# Mutations in an antibody Fv modelled against a nickel insertion protein

The target is a nickel insertion protein from Micrococcales, possibly a single domain of it.

Target sequence: MIPTRSFEEIEIDGQRIAVKVARDEAGEVRRAEPEFRDAARAAETPGRSQREVLEQAKAAARDLLG

Starting Fv, numbered sequentially along each chain: VH: QVQLKQSGAELMKPGASVKISCKATGYPFPYYFMEWVKQRPGHGLEWIGEIAARSGRTNYNEKFKGKATLTADTSSNTAYMQLSSLTSEDSAVYYCARKILFEPDDGFNRVFFFWGQGTSVTVSS VL: DIQLTQSPASLSASVGETVTITCRASGNIGIYLAWYQQKQGKSPQLLVYNAKNLEDGVPSRFSGSGSGTQYSLKINSLQPEDFGNYYCQHSDPYSSTFGGGTKLELK

Modelled complex:
């Protein structure tokens, strides 16, 4: 059974970002995608662009893939 | 697979301090929050607080401010909780835990999904 | 902050009986309530999330219900392995709270 609707919460630059995670039957992460709405909210912080926050969130998600 | 391995049982004297460890494996520890939970016999579960492992930012249950101090070491993927000025009220099993989220229609249900095995702290009289 | 009040604090029942445990929230938390089972000497384990959704591997004799401020966990046809402690739980992004627990004992 795949928990396709589960998320994991990480911290990027002081913001909580949800990352959608799909795991195989052995528990290994197969896919990880950051929630875009959280990235947009974080980008409203002074001194950062939406692109910068999104790129950091994508890097974190890639690390989840192993 | 995610695993949280806690340090062993502690027998402590009143007034002392104790530091409990929680070593995380199976996920990129620095990105995540670590939760800490107290369980006294007959008192159920109490959330102590959480720490963002890389930044060191904490959120404490107000009841435990001044009692518990949370830290993390990302080089060893280990979270720590120090309890100060121990009294008999601090005798309990302490858990580290990590949340996951379930998305319903709007928002997230945050649940304590991964748990350490618990660390028993006994404060003698 | 939200407080959760569980009742009863303890409950004695026989194998085969049906029991219900309740959890009341001090403010509206929608469906964002979870239930845990903890057997003696073990860590808590998730049973129910989003008030009524069973976690994978949880037997269908468990059911959760409720929304807003009133929630229930029902266990139909109790089995020997169901005795232990049960907790409800809610989290906001920066805080978490558990109910006081219910000890379910064999009569």
């Amino acid at each position: 059974m795949i928990p396709t609707r589960s998320f994991e919460e990480i911290e990027i630059d002081g913001q909580r970002i949800a990352v959608k995670v799909a795991r195989d039957e052995a528990g290994e992460v197969r896919r990880a995608e950051p929630e875009f709405r959280d990235a947009a909210r974080a980008a409203e912080t002074p001194g950062r662009s939406q692109r910068e926050v999104l790129e950091q969130a994508k890097a974190a998600a890639r690390d989840l893939l192993g | 697979q995610v695993q949280l391995k806690q340090s062993g049982a502690e027998l402590m004297k009143p007034g002392a301090s104790v530091k409990i460890s929680c070593k995380a494996t199976g996920y990129p520890f620095p990105y995540y929050f670590m939760e800490w939970v107290k369980q006294r016999p007959g008192h159920g579960l109490e959330w102590i607080g959480e720490i963002a492992a890389r930044s060191g930012r904490t959120n404490y249950n107000e009841k435990f401010k001044g009692k518990a101090t949370l830290t993390a070491d990302t080089s060893s993927n280990t979270a720590y909780m120090q309890l100060s000025s121990l009294t008999s009220e601090d005798s309990a099993v302490y858990y580290c835990a990590r949340k996951i989220l379930f998305e319903p229609d709007d928002g997230f249900n945050r649940v304590f999904f991964f748990w350490g095995q618990g660390t028993s702290v006994t404060v003698s009289s | 902050d939200i407080q959760l009040t569980q009742s009863p604090a303890s409950l004695s029942a026989s194998v085969g009986e049906t029991v219900t445990i309740t959890c009341r929230a001090s403010g509206n938390i929608g469906i964002y309530l979870a239930w845990y089972q903890q057997k003696q000497g073990k860590s808590p384990q998730l049973l129910v999330y989003n008030a009524k959704n069973l976690e994978d591997g949880v037997p269908s004799r468990f059911s959760g219900s409720g929304s807003g401020t009133q929630y229930s966990l029902k266990i139909n046809s109790l089995q020997p392995e169901d005795f232990g402690n049960y907790y409800c739980q809610h989290s906001d992004p920066y805080s978490s709270t558990f109910g006081g627990g219910t000890k379910l004992e064999l009569k």

Every structure and binding outcome here is computed, and none has been measured.

## Heavy-chain F33->N + R57->L + F102->M

Heavy-chain F33 packs against target E9, I10, E11 and R16, heavy-chain R57 forms a salt bridge with target E11, and heavy-chain F102 grazes target R5. The mutant's affinity is estimated to be far lower than that of the starting design. No reliable complex emerges, perhaps because aromatic packing and a charge pair are removed together.

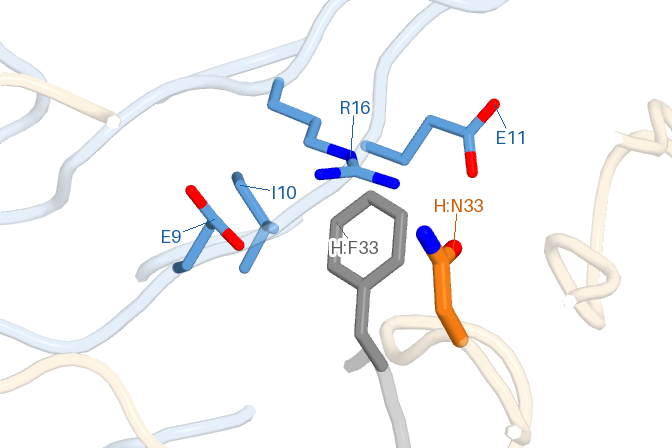
Heavy-chain F33->N beside target E9, I10, E11 and R16, with the old side chain gray, the new one orange and target residues blue. Only one of the repeated predictions is pictured each time, with dashes for its possible hydrogen bonds; the discussion ignores those that don't recur across predictions.

## Heavy-chain A52->G + P104->I

Heavy-chain A52 rests against target E11, while heavy-chain P104 has no stable contact. By prediction, this mutant should bind more tightly than the starting design, and both mutations are kept. G52 hardly reaches the target and I104 makes no lasting contact, but heavy-chain L101 gains target A18 as heavy-chain F33 loses target I10. The loops may settle differently, though neither mutation can be credited alone.

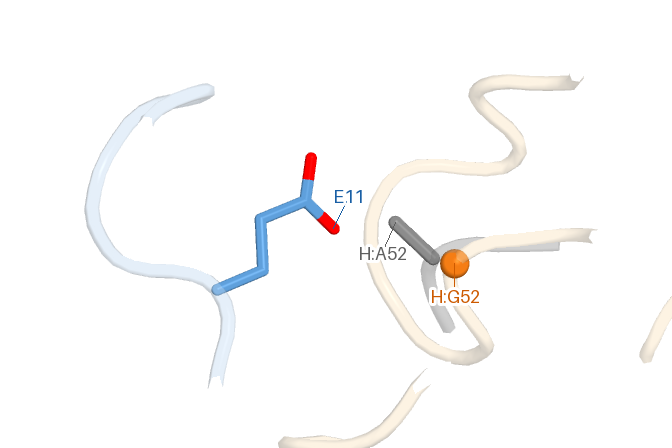
Heavy-chain A52->G beside target E11.

## Heavy-chain G26->Y + light-chain P93->L

Heavy-chain G26 lies outside the interface, and the backbone of light-chain P93 hydrogen-bonds to target R16. Interaction with the target is predicted to be essentially unaffected, so the best design so far stands. L93 keeps the bond and packs against target R16, while light-chain Y94 stops doing so, which suggests an even trade. Y26 finds no partner.

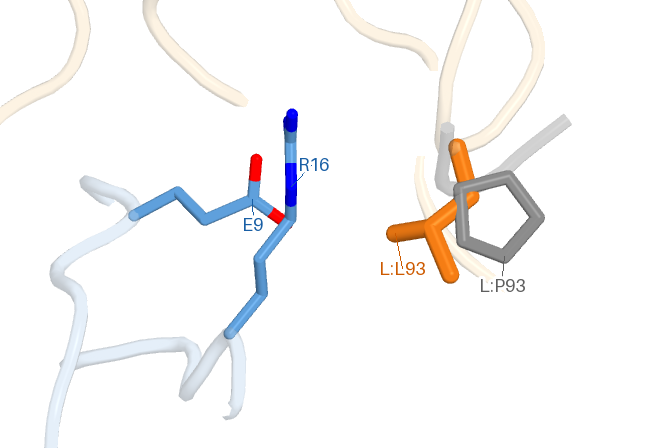
Light-chain P93->L beside target E9 and R16.

## Heavy-chain R57->H + R110->Q

Heavy-chain R57 now only brushes target E11 and G14. Heavy-chain R110 forms a salt bridge with target E9 but lies near the like-charged target R16. Affinity is estimated to be close to that of the best design so far, which is retained. H57 and Q110 merely graze target E11 and E9, respectively. Relief of the repulsion may offset the lost salt bridge.

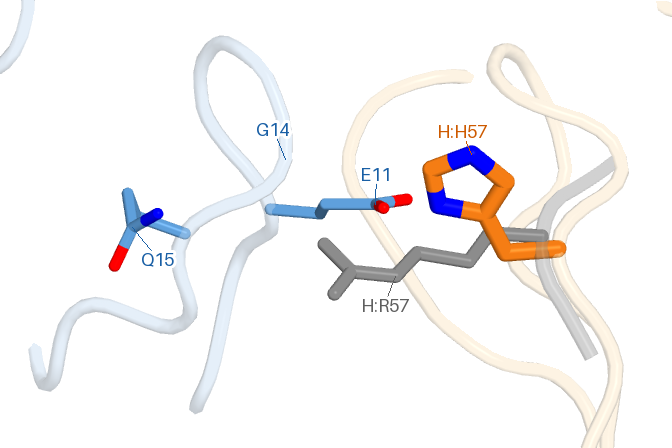
Heavy-chain R57->H beside target E11, G14 and Q15.

## Heavy-chain R57->K + D106->G + light-chain P93->G

Heavy-chain R57 skims target E11 and G14, heavy-chain D106 has no stable partner, and light-chain P93 bonds to target R16 through its backbone. In the model, this mutant should bind about as well as the best design so far, and it is not adopted. K57 hydrogen-bonds to the backbone of target G14, the G106 backbone bonds to target R37, and G93 preserves the existing bond. Lost packing on target A18 and R16 may cancel the gains.

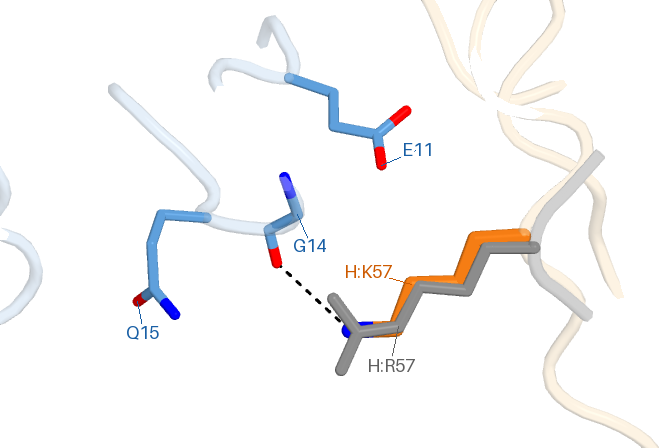
Heavy-chain R57->K beside target E11, G14 and Q15.

## Heavy-chain Y31->F + Y32->R + I104->L

Heavy-chain Y31 packs against target I10, A60 and D63, hydrogen-bonds to D63 and pairs backbones with E11. Heavy-chain Y32 hydrogen-bonds to target E8 and covers E8, E9, I10 and L64, while heavy-chain I104 has no steady contact. Interaction is predicted to be disfavoured, and the mutant is dropped. F31, lacking the hydroxyl, loses target D63. R32 forms a salt bridge with target E8 but packs only on I10, and L104 grazes target R37. The charge pair probably cannot replace what both tyrosines supply.

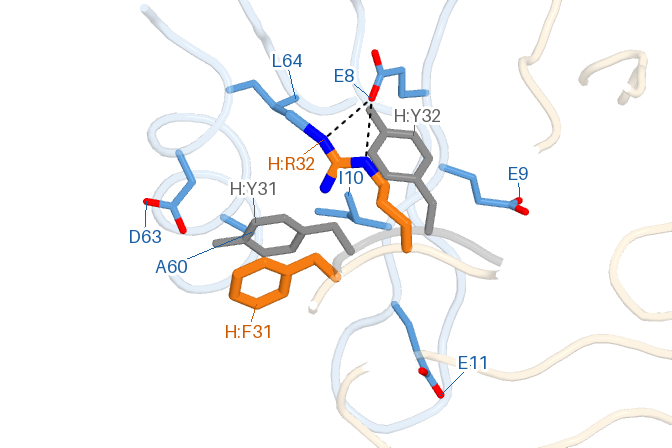
Heavy-chain Y31->F + Y32->R beside target E8 to E11, A60, D63 and L64.

## Heavy-chain Y32->D + G52->H + R110->N

Heavy-chain Y32 bonds to target E8 and packs against I10 and L64, heavy-chain G52 skims target E11, and heavy-chain R110 pairs with target E9. Affinity is estimated to be far lower than that of the best design so far. The model finds no dependable pose. Aspartate could repel target E8, and histidine may crowd target E11.

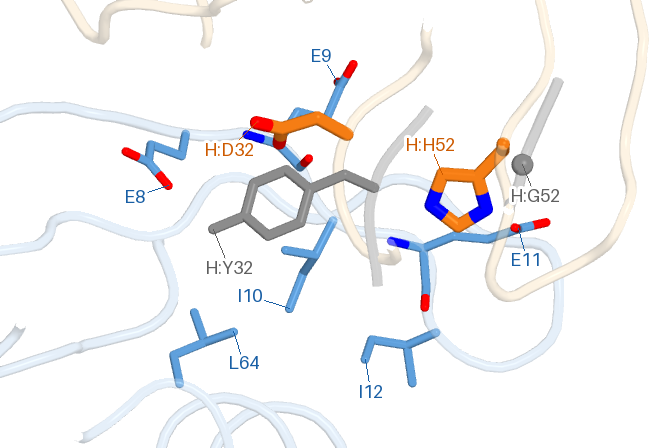
Heavy-chain Y32->D + G52->H, laid onto the earlier design's pose, beside target E8 to I12 and L64.

## Heavy-chain G52->A + S55->E + R98->H

Heavy-chain G52 lies beside target E11, to which heavy-chain S55 hydrogen-bonds. Heavy-chain R98 forms a salt bridge with target E8, near target R23. By prediction, the mutant should bind far less tightly than the best design so far, and its placement is uncertain. The starting design accommodates A52, so the likelier causes are an acid facing target E11 and the removal of target E8's cationic partner.

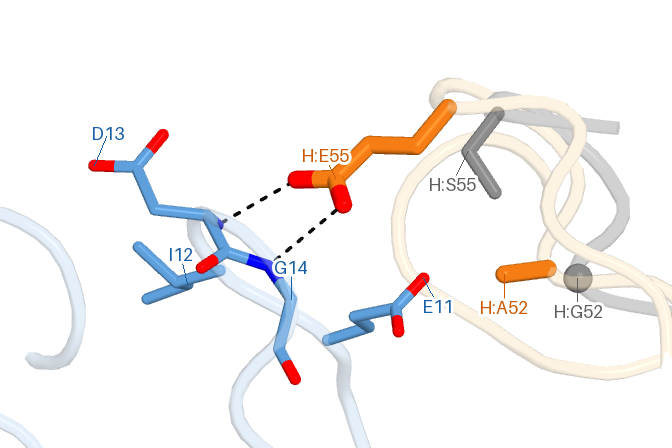
Heavy-chain S55->E + G52->A beside target E11, I12, D13 and G14.

## Heavy-chain I100->M + F108->W

Heavy-chain I100 grazes target F7, and heavy-chain F108 packs against target F7 and A18. Interaction is predicted to be about unchanged, and neither mutation is kept. M100 touches target S6 and F7 lightly, while W108 preserves the packing and extends to target E35. This hydrophobic patch seems to accept a larger ring without rewarding it.

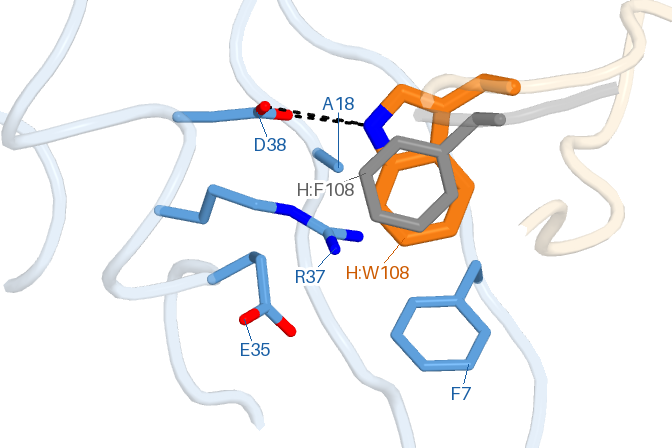
Heavy-chain F108->W beside target F7, A18, E35, R37 and D38.

## Heavy-chain G26->I + Y31->K + G52->K

Heavy-chain G26 has no stable contact, heavy-chain Y31 engages target I10, E11, A60 and D63, and heavy-chain G52 skims target E11. Affinity is estimated to fall far below that of the best design so far. No credible pose results. Despite the nearby acids, lysine may be a poor substitute for the ring at 31 and too long for position 52.

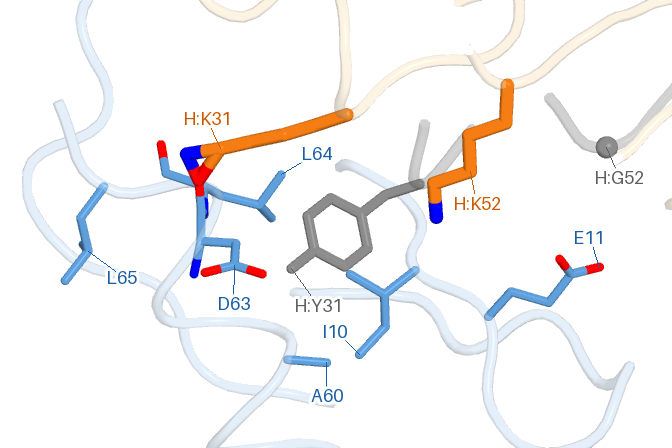
Heavy-chain Y31->K + G52->K beside target I10, E11, A60, D63, L64 and L65.

## Heavy-chain F102->Y + light-chain E55->L

Neither heavy-chain F102 nor light-chain E55 contacts the target steadily. In the model, the mutant should bind more tightly than the best design so far, and both mutations are carried forward. Y102 only brushes target R5, L55 has no steady partner, and heavy-chain L101 loses target A18. These contacts do not explain the gain.

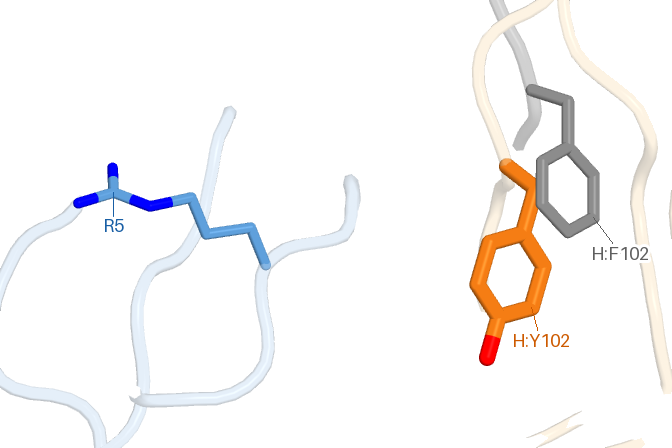
Heavy-chain F102->Y beside target R5.

## Heavy-chain G52->N + F108->I

Heavy-chain G52 sits at the edge of target E11, and heavy-chain F108 covers target F7 and A18. Interaction is predicted to be strongly disfavoured, and the mutant is discarded. Without a reliable complex, the cause is uncertain. Asparagine may crowd position 52, or isoleucine may cover the patch less well than a ring does.

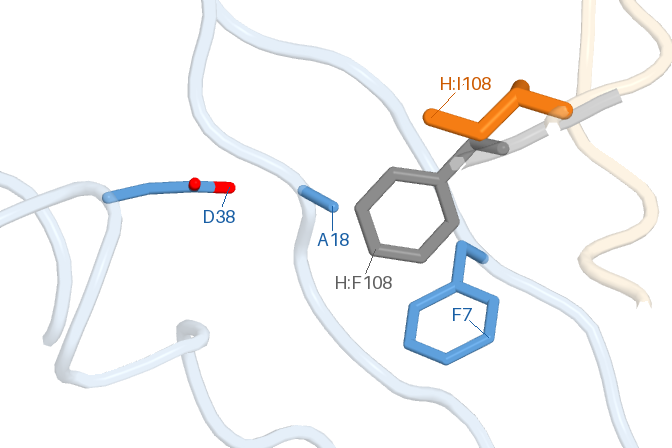
Heavy-chain F108->I beside target F7, A18 and D38.

## Heavy-chain R54->Y + S55->T + L101->I

Heavy-chain R54 grazes target E11, and heavy-chain S55 hydrogen-bonds to it. Heavy-chain L101 pairs backbones with target F7 and packs along F7, E8 and E9. Affinity is estimated to be far lower than that of the best design so far. The mutant cannot be placed with confidence. Threonine and isoleucine both branch near the backbone, which might disturb these close contacts.

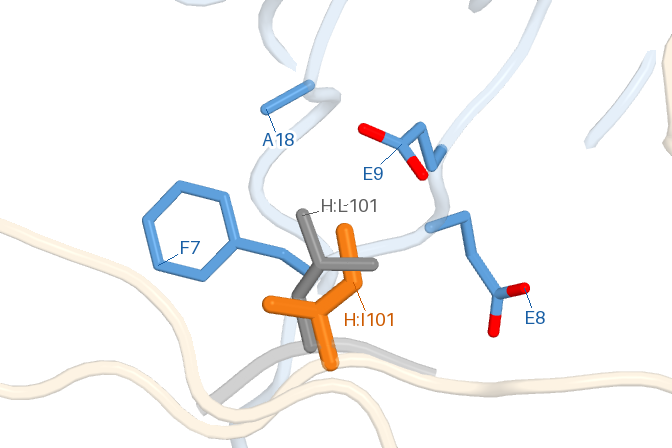
Heavy-chain L101->I beside target F7, E8, E9 and A18.

## Heavy-chain Y32->F + I100->P + light-chain P93->K

Heavy-chain Y32 hydrogen-bonds to target E8, heavy-chain I100 skims target S6 to E8, and the light-chain P93 backbone bonds to target R16. By prediction, this mutant should bind far less tightly than the best design so far. No trustworthy pose is found. Phenylalanine lacks the bonding hydroxyl, proline could distort the loop beside heavy-chain L101, and lysine may repel target R16.

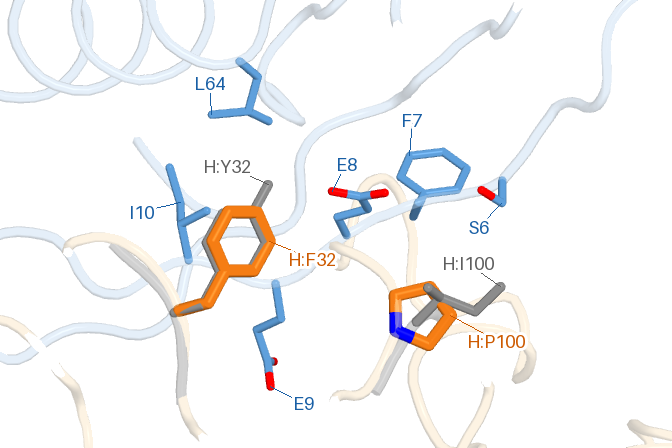
Heavy-chain Y32->F + I100->P, laid onto the earlier design's pose, beside target S6 to I10 and L64.

## Heavy-chain D105->P + R110->Y + light-chain Y32->G

Heavy-chain R110 pairs with target E9 close to target R16, whereas heavy-chain D105 and light-chain Y32 have no stable contacts. Interaction is predicted to be favoured, and all three mutations are kept. Y110 both hydrogen-bonds to and packs against target E9, plausibly satisfying the acid without repelling target R16. P105 and G32 make no steady contact but could contribute through loop shape.

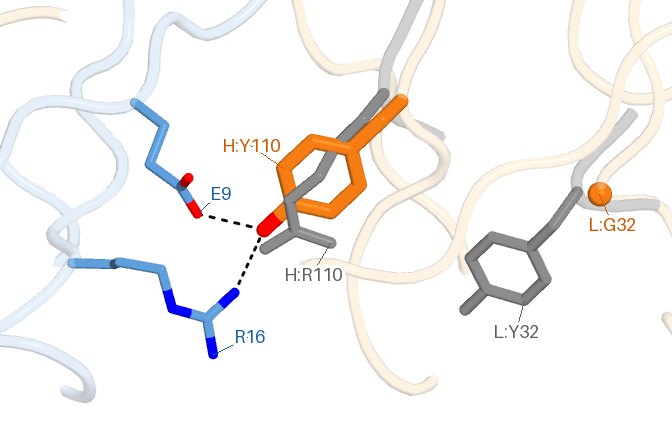
Heavy-chain R110->Y + light-chain Y32->G beside target E9 and R16.

## Heavy-chain F33->L + Y102->I

Heavy-chain F33 packs against target E11, and heavy-chain Y102 now lies against target R5 and S6. Affinity is estimated to be lower than that of the best design so far, which stands. L33 only grazes target E11 and R16, and I102 shifts to target P3. Heavy-chain R57 loses its current salt bridge with target E11, and light-chain D56 its bond to target T4. The rings may help position these neighbouring contacts.

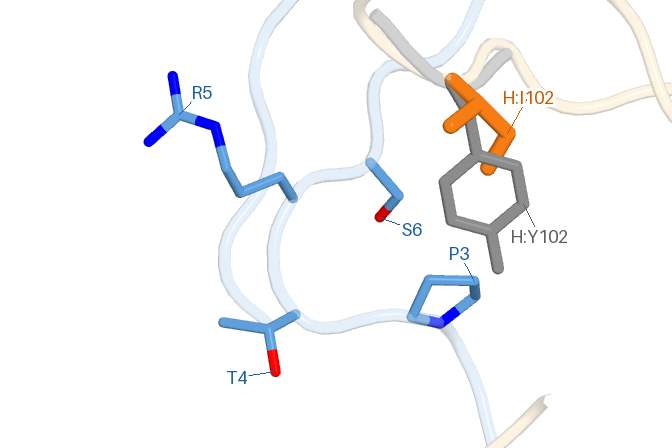
Heavy-chain Y102->I beside target P3, T4, R5 and S6.

## Heavy-chain I100->V + F113->Y

Heavy-chain I100 packs against target P3, and heavy-chain F113 against target M1, I2 and P3. In the model, the mutant should bind less tightly than the best design so far, and it is set aside. V100 merely brushes target I2, S6 and F7. Y113 hydrogen-bonds to the backbone of target M1 but packs only on I2. The new bond probably does not repay the lost nonpolar packing.

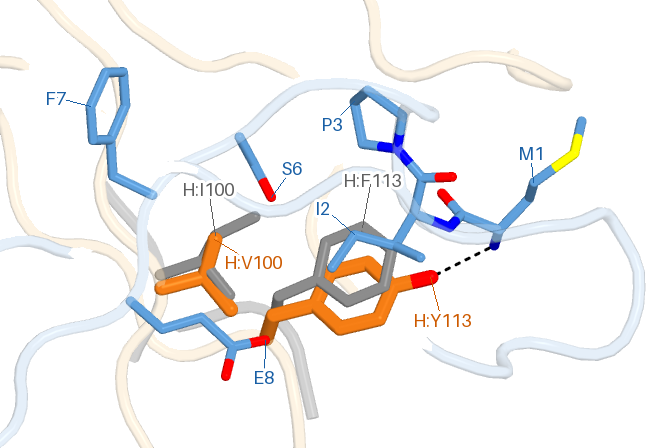
Heavy-chain F113->Y + I100->V beside target M1 to P3 and S6 to E8.

## Heavy-chain Y31->V + L101->I

Heavy-chain Y31 contacts target I10, E11, A60 and D63, and heavy-chain L101 runs along target F7 to E9. Interaction is predicted to be strongly disfavoured, so neither mutation is kept. V31 loses its packing and hydrogen bond with target D63. I101 retains leucine's contacts and adds target A18, but heavy-chain Y102 loses target S6 and light-chain D56 loses target T4. Both the missing tyrosine and a shifted loop may contribute.

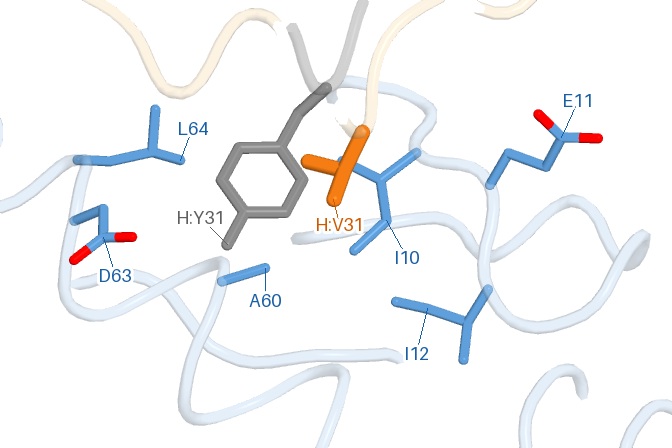
Heavy-chain Y31->V beside target I10, E11, I12, A60, D63 and L64.

## The final design and the target's preferences

The best design overall carries heavy-chain A52->G + F102->Y + P104->I + D105->P + R110->Y and light-chain Y32->G + E55->L. It is predicted to bind far better than the starting design, with moderate confidence in the modelled interface.

Final Fv: VH: QVQLKQSGAELMKPGASVKISCKATGYPFPYYFMEWVKQRPGHGLEWIGEIGARSGRTNYNEKFKGKATLTADTSSNTAYMQLSSLTSEDSAVYYCARKILYEIPDGFNYVFFFWGQGTSVTVSS VL: DIQLTQSPASLSASVGETVTITCRASGNIGIGLAWYQQKQGKSPQLLVYNAKNLLDGVPSRFSGSGSGTQYSLKINSLQPEDFGNYYCQHSDPYSSTFGGGTKLELK

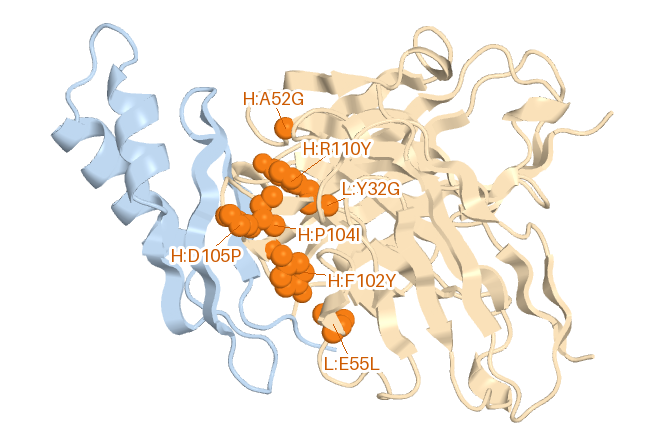
The final complex, with the target pale blue, the binder pale orange and side chains that differ from the start as orange spheres.

The predictions favour a binder that follows the target strand from F7 to E11, with backbone hydrogen bonds from heavy-chain L101 and Y31. Tyrosines at heavy-chain 31, 32 and 110 combine packing with hydrogen bonds to target D63, E8 and E9, respectively. Heavy-chain R98 pairs with target E8, while heavy-chain F33, S55 and the more replaceable R57 surround target E11.

An aromatic at heavy-chain 108 suits target F7 and A18, and heavy-chain Y102 covers target R5 and S6. The target's nonpolar N-terminus is met by hydrophobic side chains at heavy-chain 100, 113 and 114 and light-chain 55.

Because mutations always come in groups, individual effects remain inferences. The predictions nevertheless argue against replacing heavy-chain Y31, Y32, F33 or L101, putting anything larger than alanine at heavy-chain 52, placing acids opposite target E8 or E11, and adding positive charge near target R16.